Client: The target is a toxin from Coriobacteriia: MLFEYDEHKNESNIEKHKVSFEEAQEIWDDPDLIVLPARKRGEKRKLAIGATYAAIFSVVHTMRGEAIRLISARRATEKEVRRYEQGKNER

The starting nanobody is: QVQLVESGGGLVQAGGSLRLSCAASRYSLSRFDTAWFRRAPGKEREFVAAINRWGSSTYYADSVKGRFTISRDHAKNTVSLQMNSLRPEDTAVYYCAIQWVGMPLTEEDYYEYWGQGTRVTVSA

A model of the two together, with the target as the first chain:
């Protein structure tokens, strides 16, 4: 996977959410990762919900070619955790 | 990076059959939902068939139901499209595409990684 992000956005995200984009991008290694649509005025933003060994994260991103561009990352809300757990149980 | 390679395209007479295959490098296709889309000359790309990451659910465009079968081979890390009773209107470039689980299966805009396509020509 190729990842990219604005370094100033990463610094701001660490201050605000105590999560770096480097840590958050690890959720793409989660075999149970789910990705939900999150359009904004024609922009194809997406919400990834997945786990590291440490926590479940919620990551707003978009695609830049084949690269994943991280926009914001935080620990998942209770509602997002429920959606993630629901996806694990569906076949 | 994820690389998808389609194969099995070619020229076939109407009523004939072809089997398309989609293979991935670097990643297991079992992590993704997989679909086939096609683009006929002068037309927009359209959904053909999809299979979930497990192979347990399949979906078809109405125009191909009963003629095309999508299947998954986890051991070979491939997804295949068996195309029977081919018609001239099936002539198109066929694309394999994958997406993470959770997004609509028939919407091409959500498919994140695409093959380069394989050409299918069905002669009258």
């Amino acid at each position: 996977m190729l990842f990219e992000y604005d370094e100033h956005k990463n610094e701001s995200n660490i201050e605000k959410h105590k999560v770096s984009f480097e840590e958050a991008q690890e959720i793409w290694d989660d075999p149970d990762l789910i990705v939900l649509p999150a359009r904004k005025r024609g922009e194809k933003r997406k919400l990834a919900i997945g786990a590291t060994y440490a926590a479940i994260f919620s990551v707003v991103h978009t695609m830049r070619g084949e690269a994943i561009r991280l926009i914001s990352a935080r620990r998942a809300t209770e509602k997002e955790v429920r959606r993630y757990e629901q996806g694990k149980n569906e076949r | 990076q994820v690389q998808l390679v389609e194969s099995g395209g070619g020229l076939v007479q109407a009523g004939g059959s072809l089997r398309l295959s989609c293979a991935a490098s670097r990643y297991s296709l079992s992590r993704f939902d997989t679909a086939w889309f096609r683009r006929a000359p002068g037309k927009e790309r359209e959904f053909v068939a999809a299979i979930n990451r497990w192979g347990s659910s399949t979906y078809y465009a109405d125009s191909v139901k009963g003629r095309f079968t999508i299947s998954r081979d986890h051991a070979k890390n491939t997804v295949s499209l068996q195309m029977n009773s081919l018609r001239p209107e099936d002539t198109a470039v066929y694309y394999c595409a994958i997406q993470w689980v959770g997004m609509p299966l028939t919407e091409e805009d959500y498919y994140e990684y695409w093959g380069q396509g394989t050409r299918v020509t069905v002669s009258a």

Consultant: Every structure and change in binding described here is computed, not measured.

Client: Numbering sequentially along each chain, if we put R31M+G102N into the binder, does it hold the target any differently?

Consultant: Yes, it is predicted to hold less well, so we keep the starting design. R31, in CDR1, hydrogen-bonds to the backbone of target W28, D29 and D30, while G102, in CDR3, grazes target V35, L36 and P37. The mutant cannot be placed reliably. Losing arginine's hydrogen bonds or crowding the glycine's position could each be responsible.

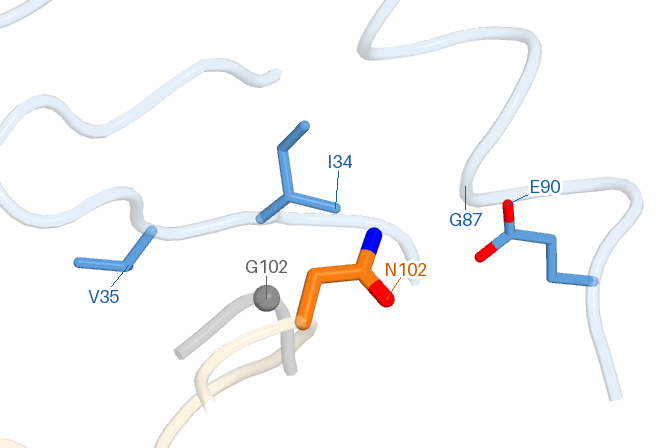
G102N overlaid on the earlier pose, with the old residue gray, the new one orange, and target I34, V35, G87 and E90 blue. Throughout, dashed lines are the polar contacts of just the one model drawn; some don't hold up in repeat predictions, and the text doesn't count them.

Client: Should I prioritize Y113H when choosing which binders to make?

Consultant: No, predicted binding falls. Y113, in CDR3, rests against target M1, M63 and E66. Histidine is smaller and more polar, so it may cover the two methionines less well, though its contacts are uncertain.

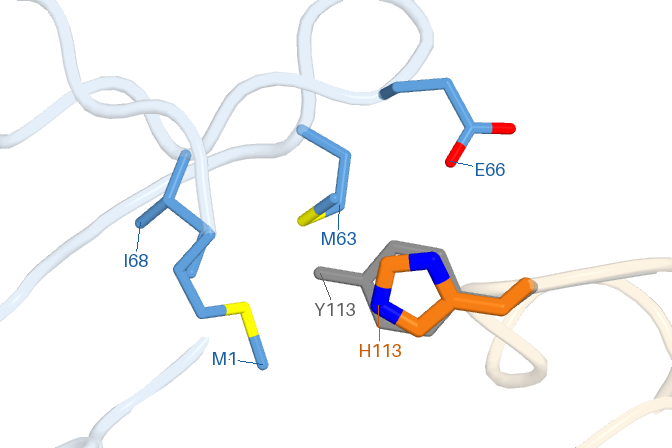
Y113H with target M1, M63, E66 and I68.

Client: After F32P, how well does this binder bind?

Consultant: Less well, the predictions suggest. F32, in CDR1, only brushes target M1, and the mutant has no dependable pose, so contacts explain little. Proline restricts the backbone and might distort the loop carrying the binder's R31.

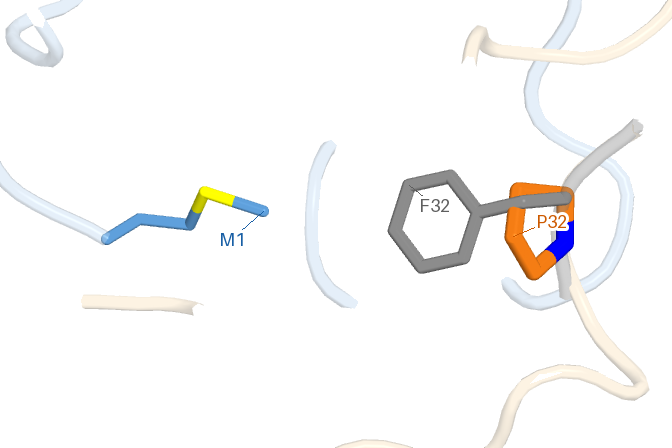
F32P overlaid on the earlier pose, with target M1.

Client: How's binding affected by D109E+E112D?

Consultant: Positively, in the prediction, making this the best design so far. Both CDR3 positions stay acidic but change their reach. The longer E109 forms a salt bridge with target R39, where D109 pairs with K44. The shorter D112 keeps the bridge to target K46 and the packing on M63. The new lengths may suit this basic patch better, but neither substitution can be credited alone. Both carry forward.

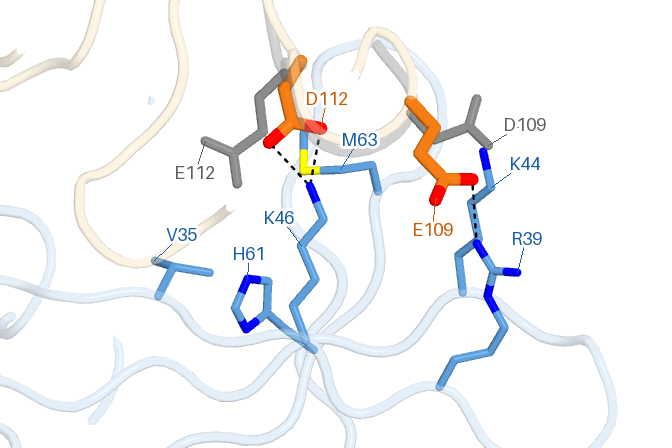
D109E+E112D with target R39, K44, K46 and M63.

Client: Is Y27F+D112S likely to gain or lose affinity?

Consultant: It is expected to lose a great deal. Y27, in CDR1, lies against target M1 and hydrogen-bonds to its backbone, while the binder's D112 pairs with target K46. The mutant removes both the tyrosine hydroxyl and the negative charge. Either loss could matter, and no clear binding arrangement emerges.

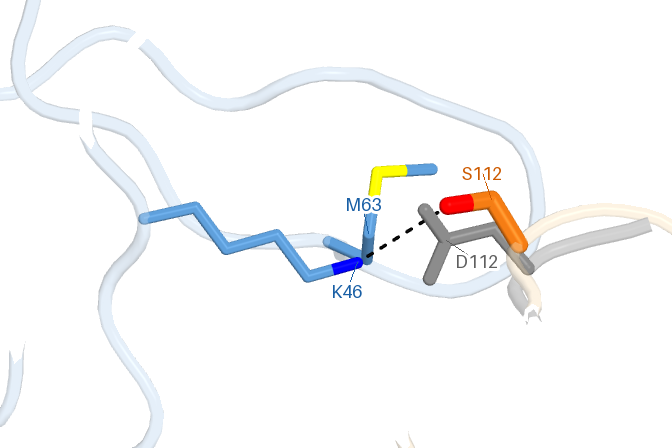
D112S with target K46 and M63.

Client: If we swap in W54D+W100F, does the binder's hold change?

Consultant: Not really; predicted binding is about the same. In CDR3, F100 meets the same target residues as W100, namely M1, W28, L33 and V35, suggesting that a smaller aromatic ring can serve this hydrophobic patch. In CDR2, W54 touches target E90 and R91, whereas D54 touches only R91. The binder's R53 now lies against R91 too, bringing like charges close, while its Q1 and Y113 lose contact with target E66 and M1, respectively. With no net gain, both tryptophans stay.

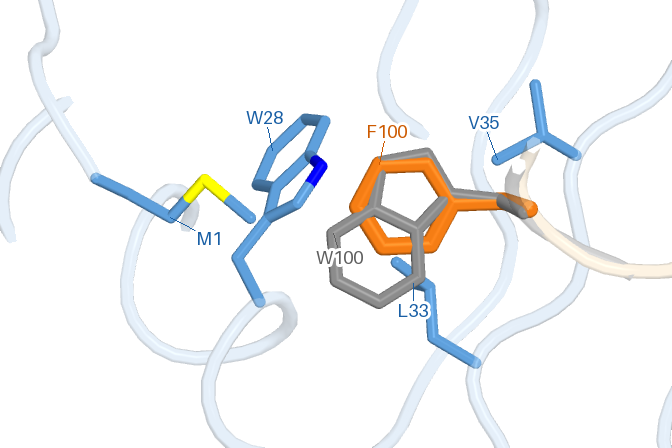
W100F with target M1, W28, L33 and V35.

Client: Does G102R deserve priority?

Consultant: No, computed binding falls sharply. The binder's G102 sits just within reach of target V35, L36 and R83. The mutant's placement is unresolved, but arginine probably needs more room than is available, and it would bring a positive charge near R83.

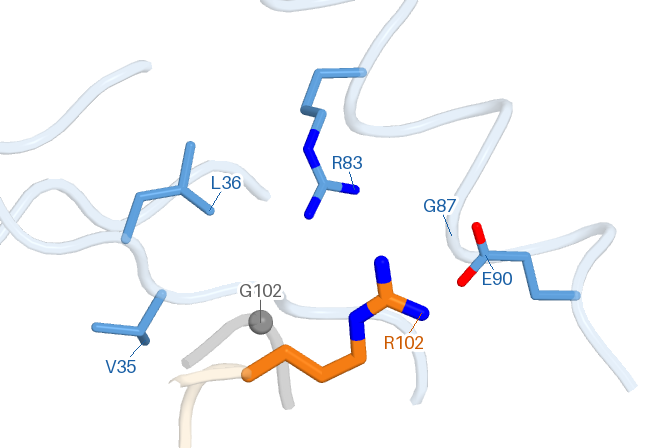
G102R overlaid on the earlier pose, with target V35, L36, R83, G87 and E90.

Client: How well does it bind after R31H+D112N?

Consultant: Far less well, by prediction, and the new contacts are uncertain. Histidine may be too short to replace R31's hydrogen bonds to the backbone of target W28 and D30. Asparagine resembles D112 in shape but lacks the charge for a salt bridge with target K46. The two effects cannot be separated here.

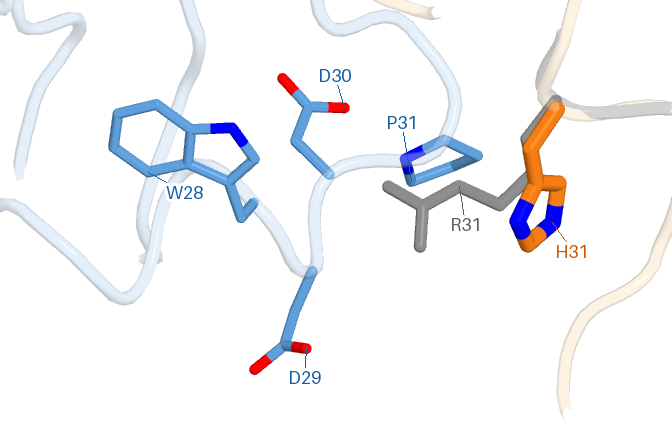
R31H overlaid on the earlier pose, with target W28, D29, D30 and P31.

Client: How does G102E affect binding?

Consultant: Very negatively, as modelled. Glycine's light contact with target V35, L36 and R83 gives way to a complex with no trustworthy pose. Glutamate could in principle pair with R83, yet both charges fare badly at this binder position, which points toward a limit on space or backbone shape.

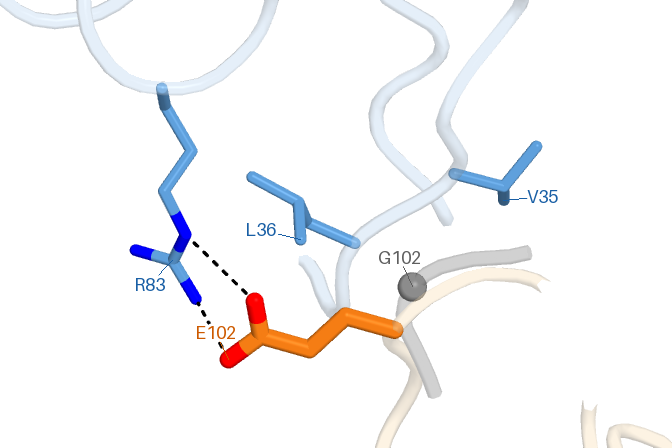
G102E with target V35, L36 and R83.

Client: Assess whether Y110W is likely to gain or lose affinity.

Consultant: It is predicted to gain a lot, and becomes the best design so far. Y110, in CDR3, packs against target P37. W110 keeps that contact and extends across target R39, K44 and K46. Arginine and lysine offer long hydrocarbon stems and positive tips, both good partners for an aromatic face, so the broader ring plausibly makes fuller use of this patch.

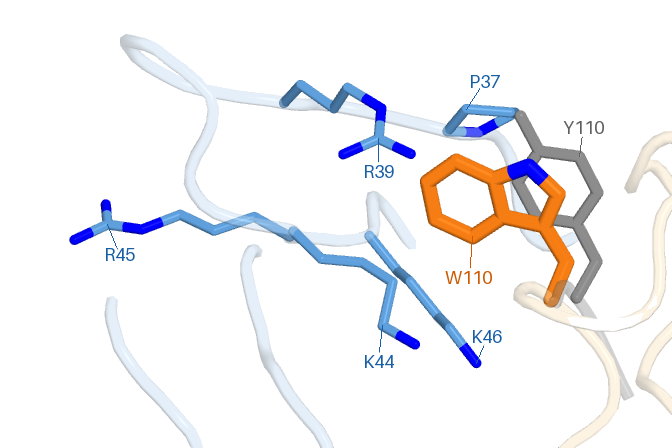
Y110W with target P37, R39, K44, R45 and K46.

Client: With F32L swapped in, does the binder hold on any differently?

Consultant: Yes, its predicted hold weakens. F32's faint contact with target M1 goes, and leucine finds no lasting partner on the target. The binder's Y27 also loses its hydrogen bond to the M1 backbone, so phenylalanine may help indirectly by supporting the shape of CDR1.

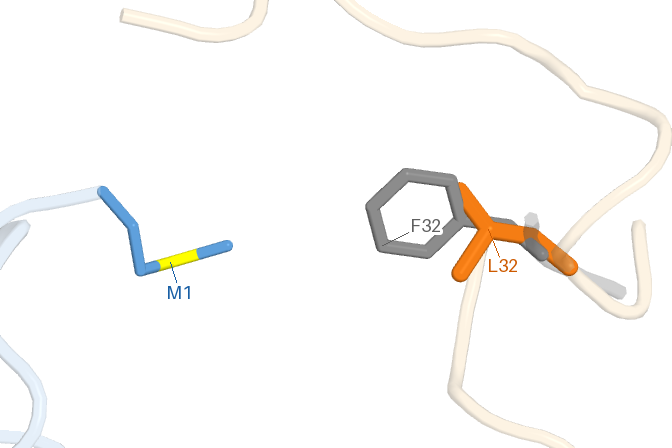
F32L with target M1.

Client: Should I prioritize M103L?

Consultant: Yes, predicted binding rises, and L103 joins the best design so far. At this CDR3 position, both residues make a backbone-to-backbone hydrogen bond with target V35 and nestle against V35, L36, P37 and K46. The contacts therefore don't explain the gain. Leucine is less flexible and may fill the same hydrophobic space with less loss of freedom.

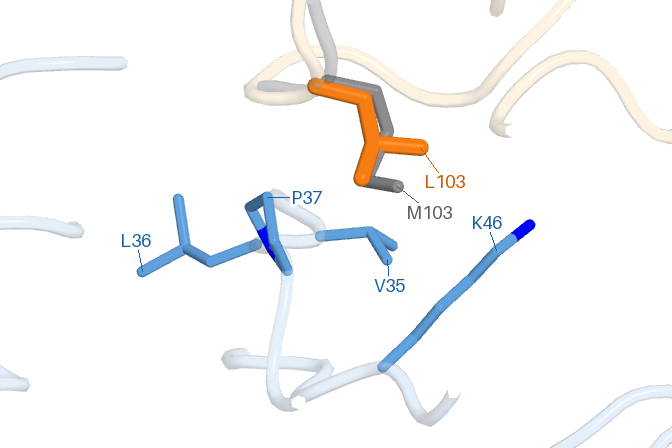
M103L with target V35, L36, P37 and K46.

Client: After G102Q, how well does it bind?

Consultant: Much less well, according to the prediction. Where glycine skims target V35, L36, P37 and R83, glutamine leans on I34 and hydrogen-bonds to E90. The binder's V101 also gains contact with target I34. However, its L103 loses the backbone hydrogen bond to target V35, and its Q1 leaves target E66. The added contacts seem to come at the cost of a more valuable backbone pairing.

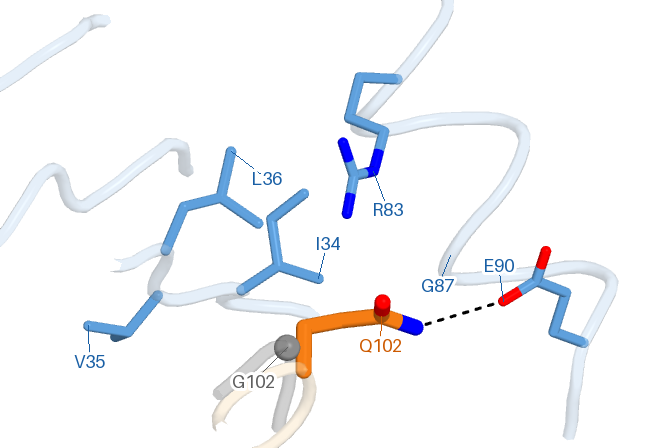
G102Q with target I34, V35, L36, R83, G87 and E90.

Client: How's binding affected by L103I+D112Y?

Consultant: The computed effect is strongly negative, with no reliable bound structure. Isoleucine branches next to the backbone and could disturb L103's fit along target V35, L36 and P37. Tyrosine replaces the small acid that pairs with target K46 with a bulky neutral ring. Either or both could be to blame.

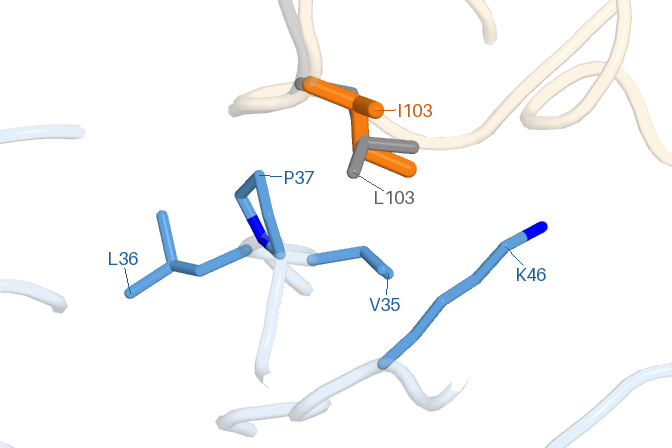
L103I with target V35, L36, P37 and K46.

Client: Would D112G gain or lose affinity?

Consultant: It is expected to lose affinity. The salt bridge to target K46 and the packing on M63 disappear, leaving only glancing contact with K46, M63 and G65. The binder's F32 settles against target M1, but that does not make up the difference. This substitution stands alone, so it supports a real contribution from the aspartate, although glycine may also loosen the loop.

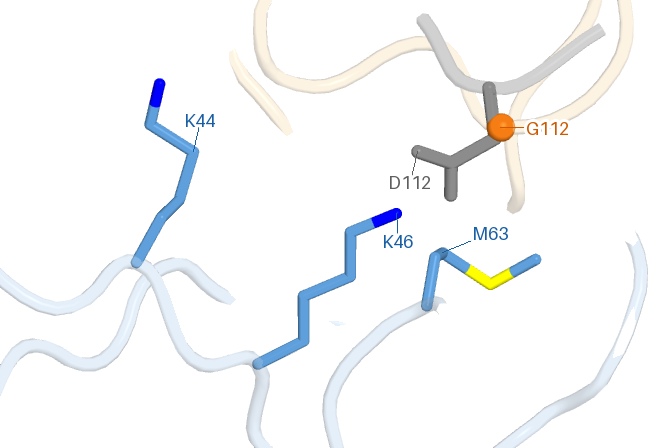
D112G with target K44, K46 and M63.

Client: If we swap in G102S, is the hold any different?

Consultant: Yes, the modelled hold is weaker. Like glycine, serine only grazes target V35, L36, P37 and R83, adding a light touch on I34. Elsewhere, the binder's R31 stops packing against target P31. Even a small side chain appears unwelcome at position 102, though it costs less than arginine, glutamate or glutamine.

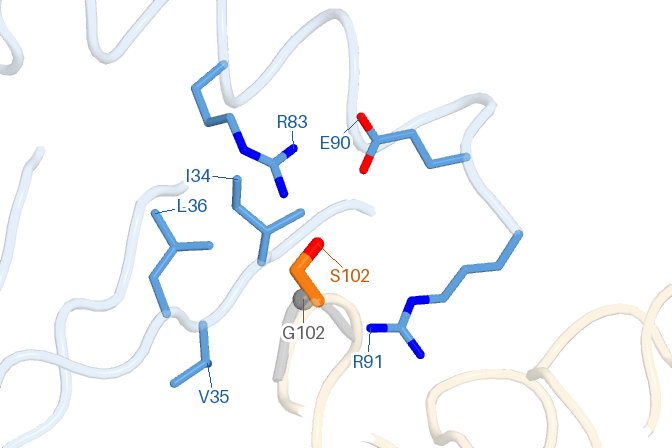
G102S with target I34, V35, L36, R83, E90 and R91.

Client: Should R31Y+W100L be a priority?

Consultant: No, predicted binding drops steeply, and the mutant cannot be positioned with confidence. The binder's R31 hydrogen-bonds to the backbone of target W28 and D30 and rests on P31, a role tyrosine is unlikely to reproduce. Leucine offers less surface than W100 to target M1, W28, L33 and V35. How much each substitution contributes is unknown.

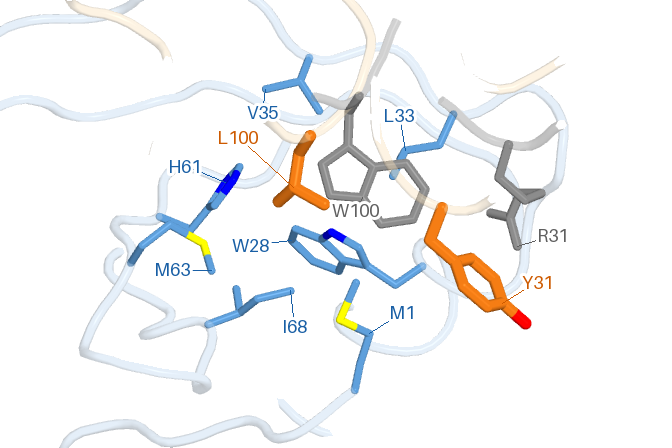
R31Y+W100L with target M1, W28, L33, V35, H61, M63 and I68.

Client: Which design comes out best overall?

Consultant: The one carrying M103L+D109E+Y110W+E112D. It is predicted to bind far better than the start, and its interface is modelled with confidence. Its sequence is: QVQLVESGGGLVQAGGSLRLSCAASRYSLSRFDTAWFRRAPGKEREFVAAINRWGSSTYYADSVKGRFTISRDHAKNTVSLQMNSLRPEDTAVYYCAIQWVGLPLTEEEWYDYWGQGTRVTVSA

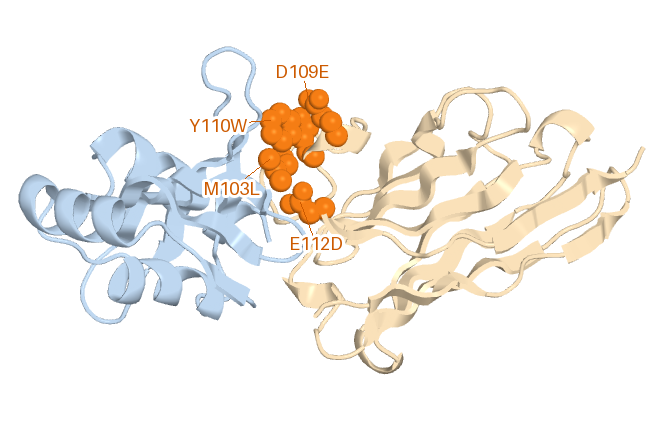
The final complex, with the target pale blue, the binder pale orange, and side chains that differ from the start as orange spheres.

Client: What does this target want from a binder?

Consultant: The predictions favor a CDR3 that lies close along the target strand from I34 to P37. Binder V101 and L103 pair with the backbone of target V35, with leucine preferred over methionine at 103. Between them, glycine at 102 outranks every replacement tried, probably because it permits that close approach.

For the target's basic patch of R39, K44 and K46, they favor a broad aromatic ring flanked by acids. Binder W110 gives the largest predicted gain, with E109 and D112 supplying the salt bridges. The target's hydrophobic patch of M1, W28, L33 and V35 appears to suit an aromatic residue at binder position 100, where phenylalanine is tolerated alongside W54D.

Around this core, the favored design keeps R31 to hydrogen-bond with the target backbone, Y27 against target M1, Y113 against target M63, and F32 as a likely support for CDR1. The case for R31 and Y27 is less direct, since they change only in double mutants.

In the binder, the predictions argue against adding a side chain at 102, removing the acid at 112, putting histidine at 113, or placing proline or leucine at 32. A residue with little target contact is not necessarily free to change.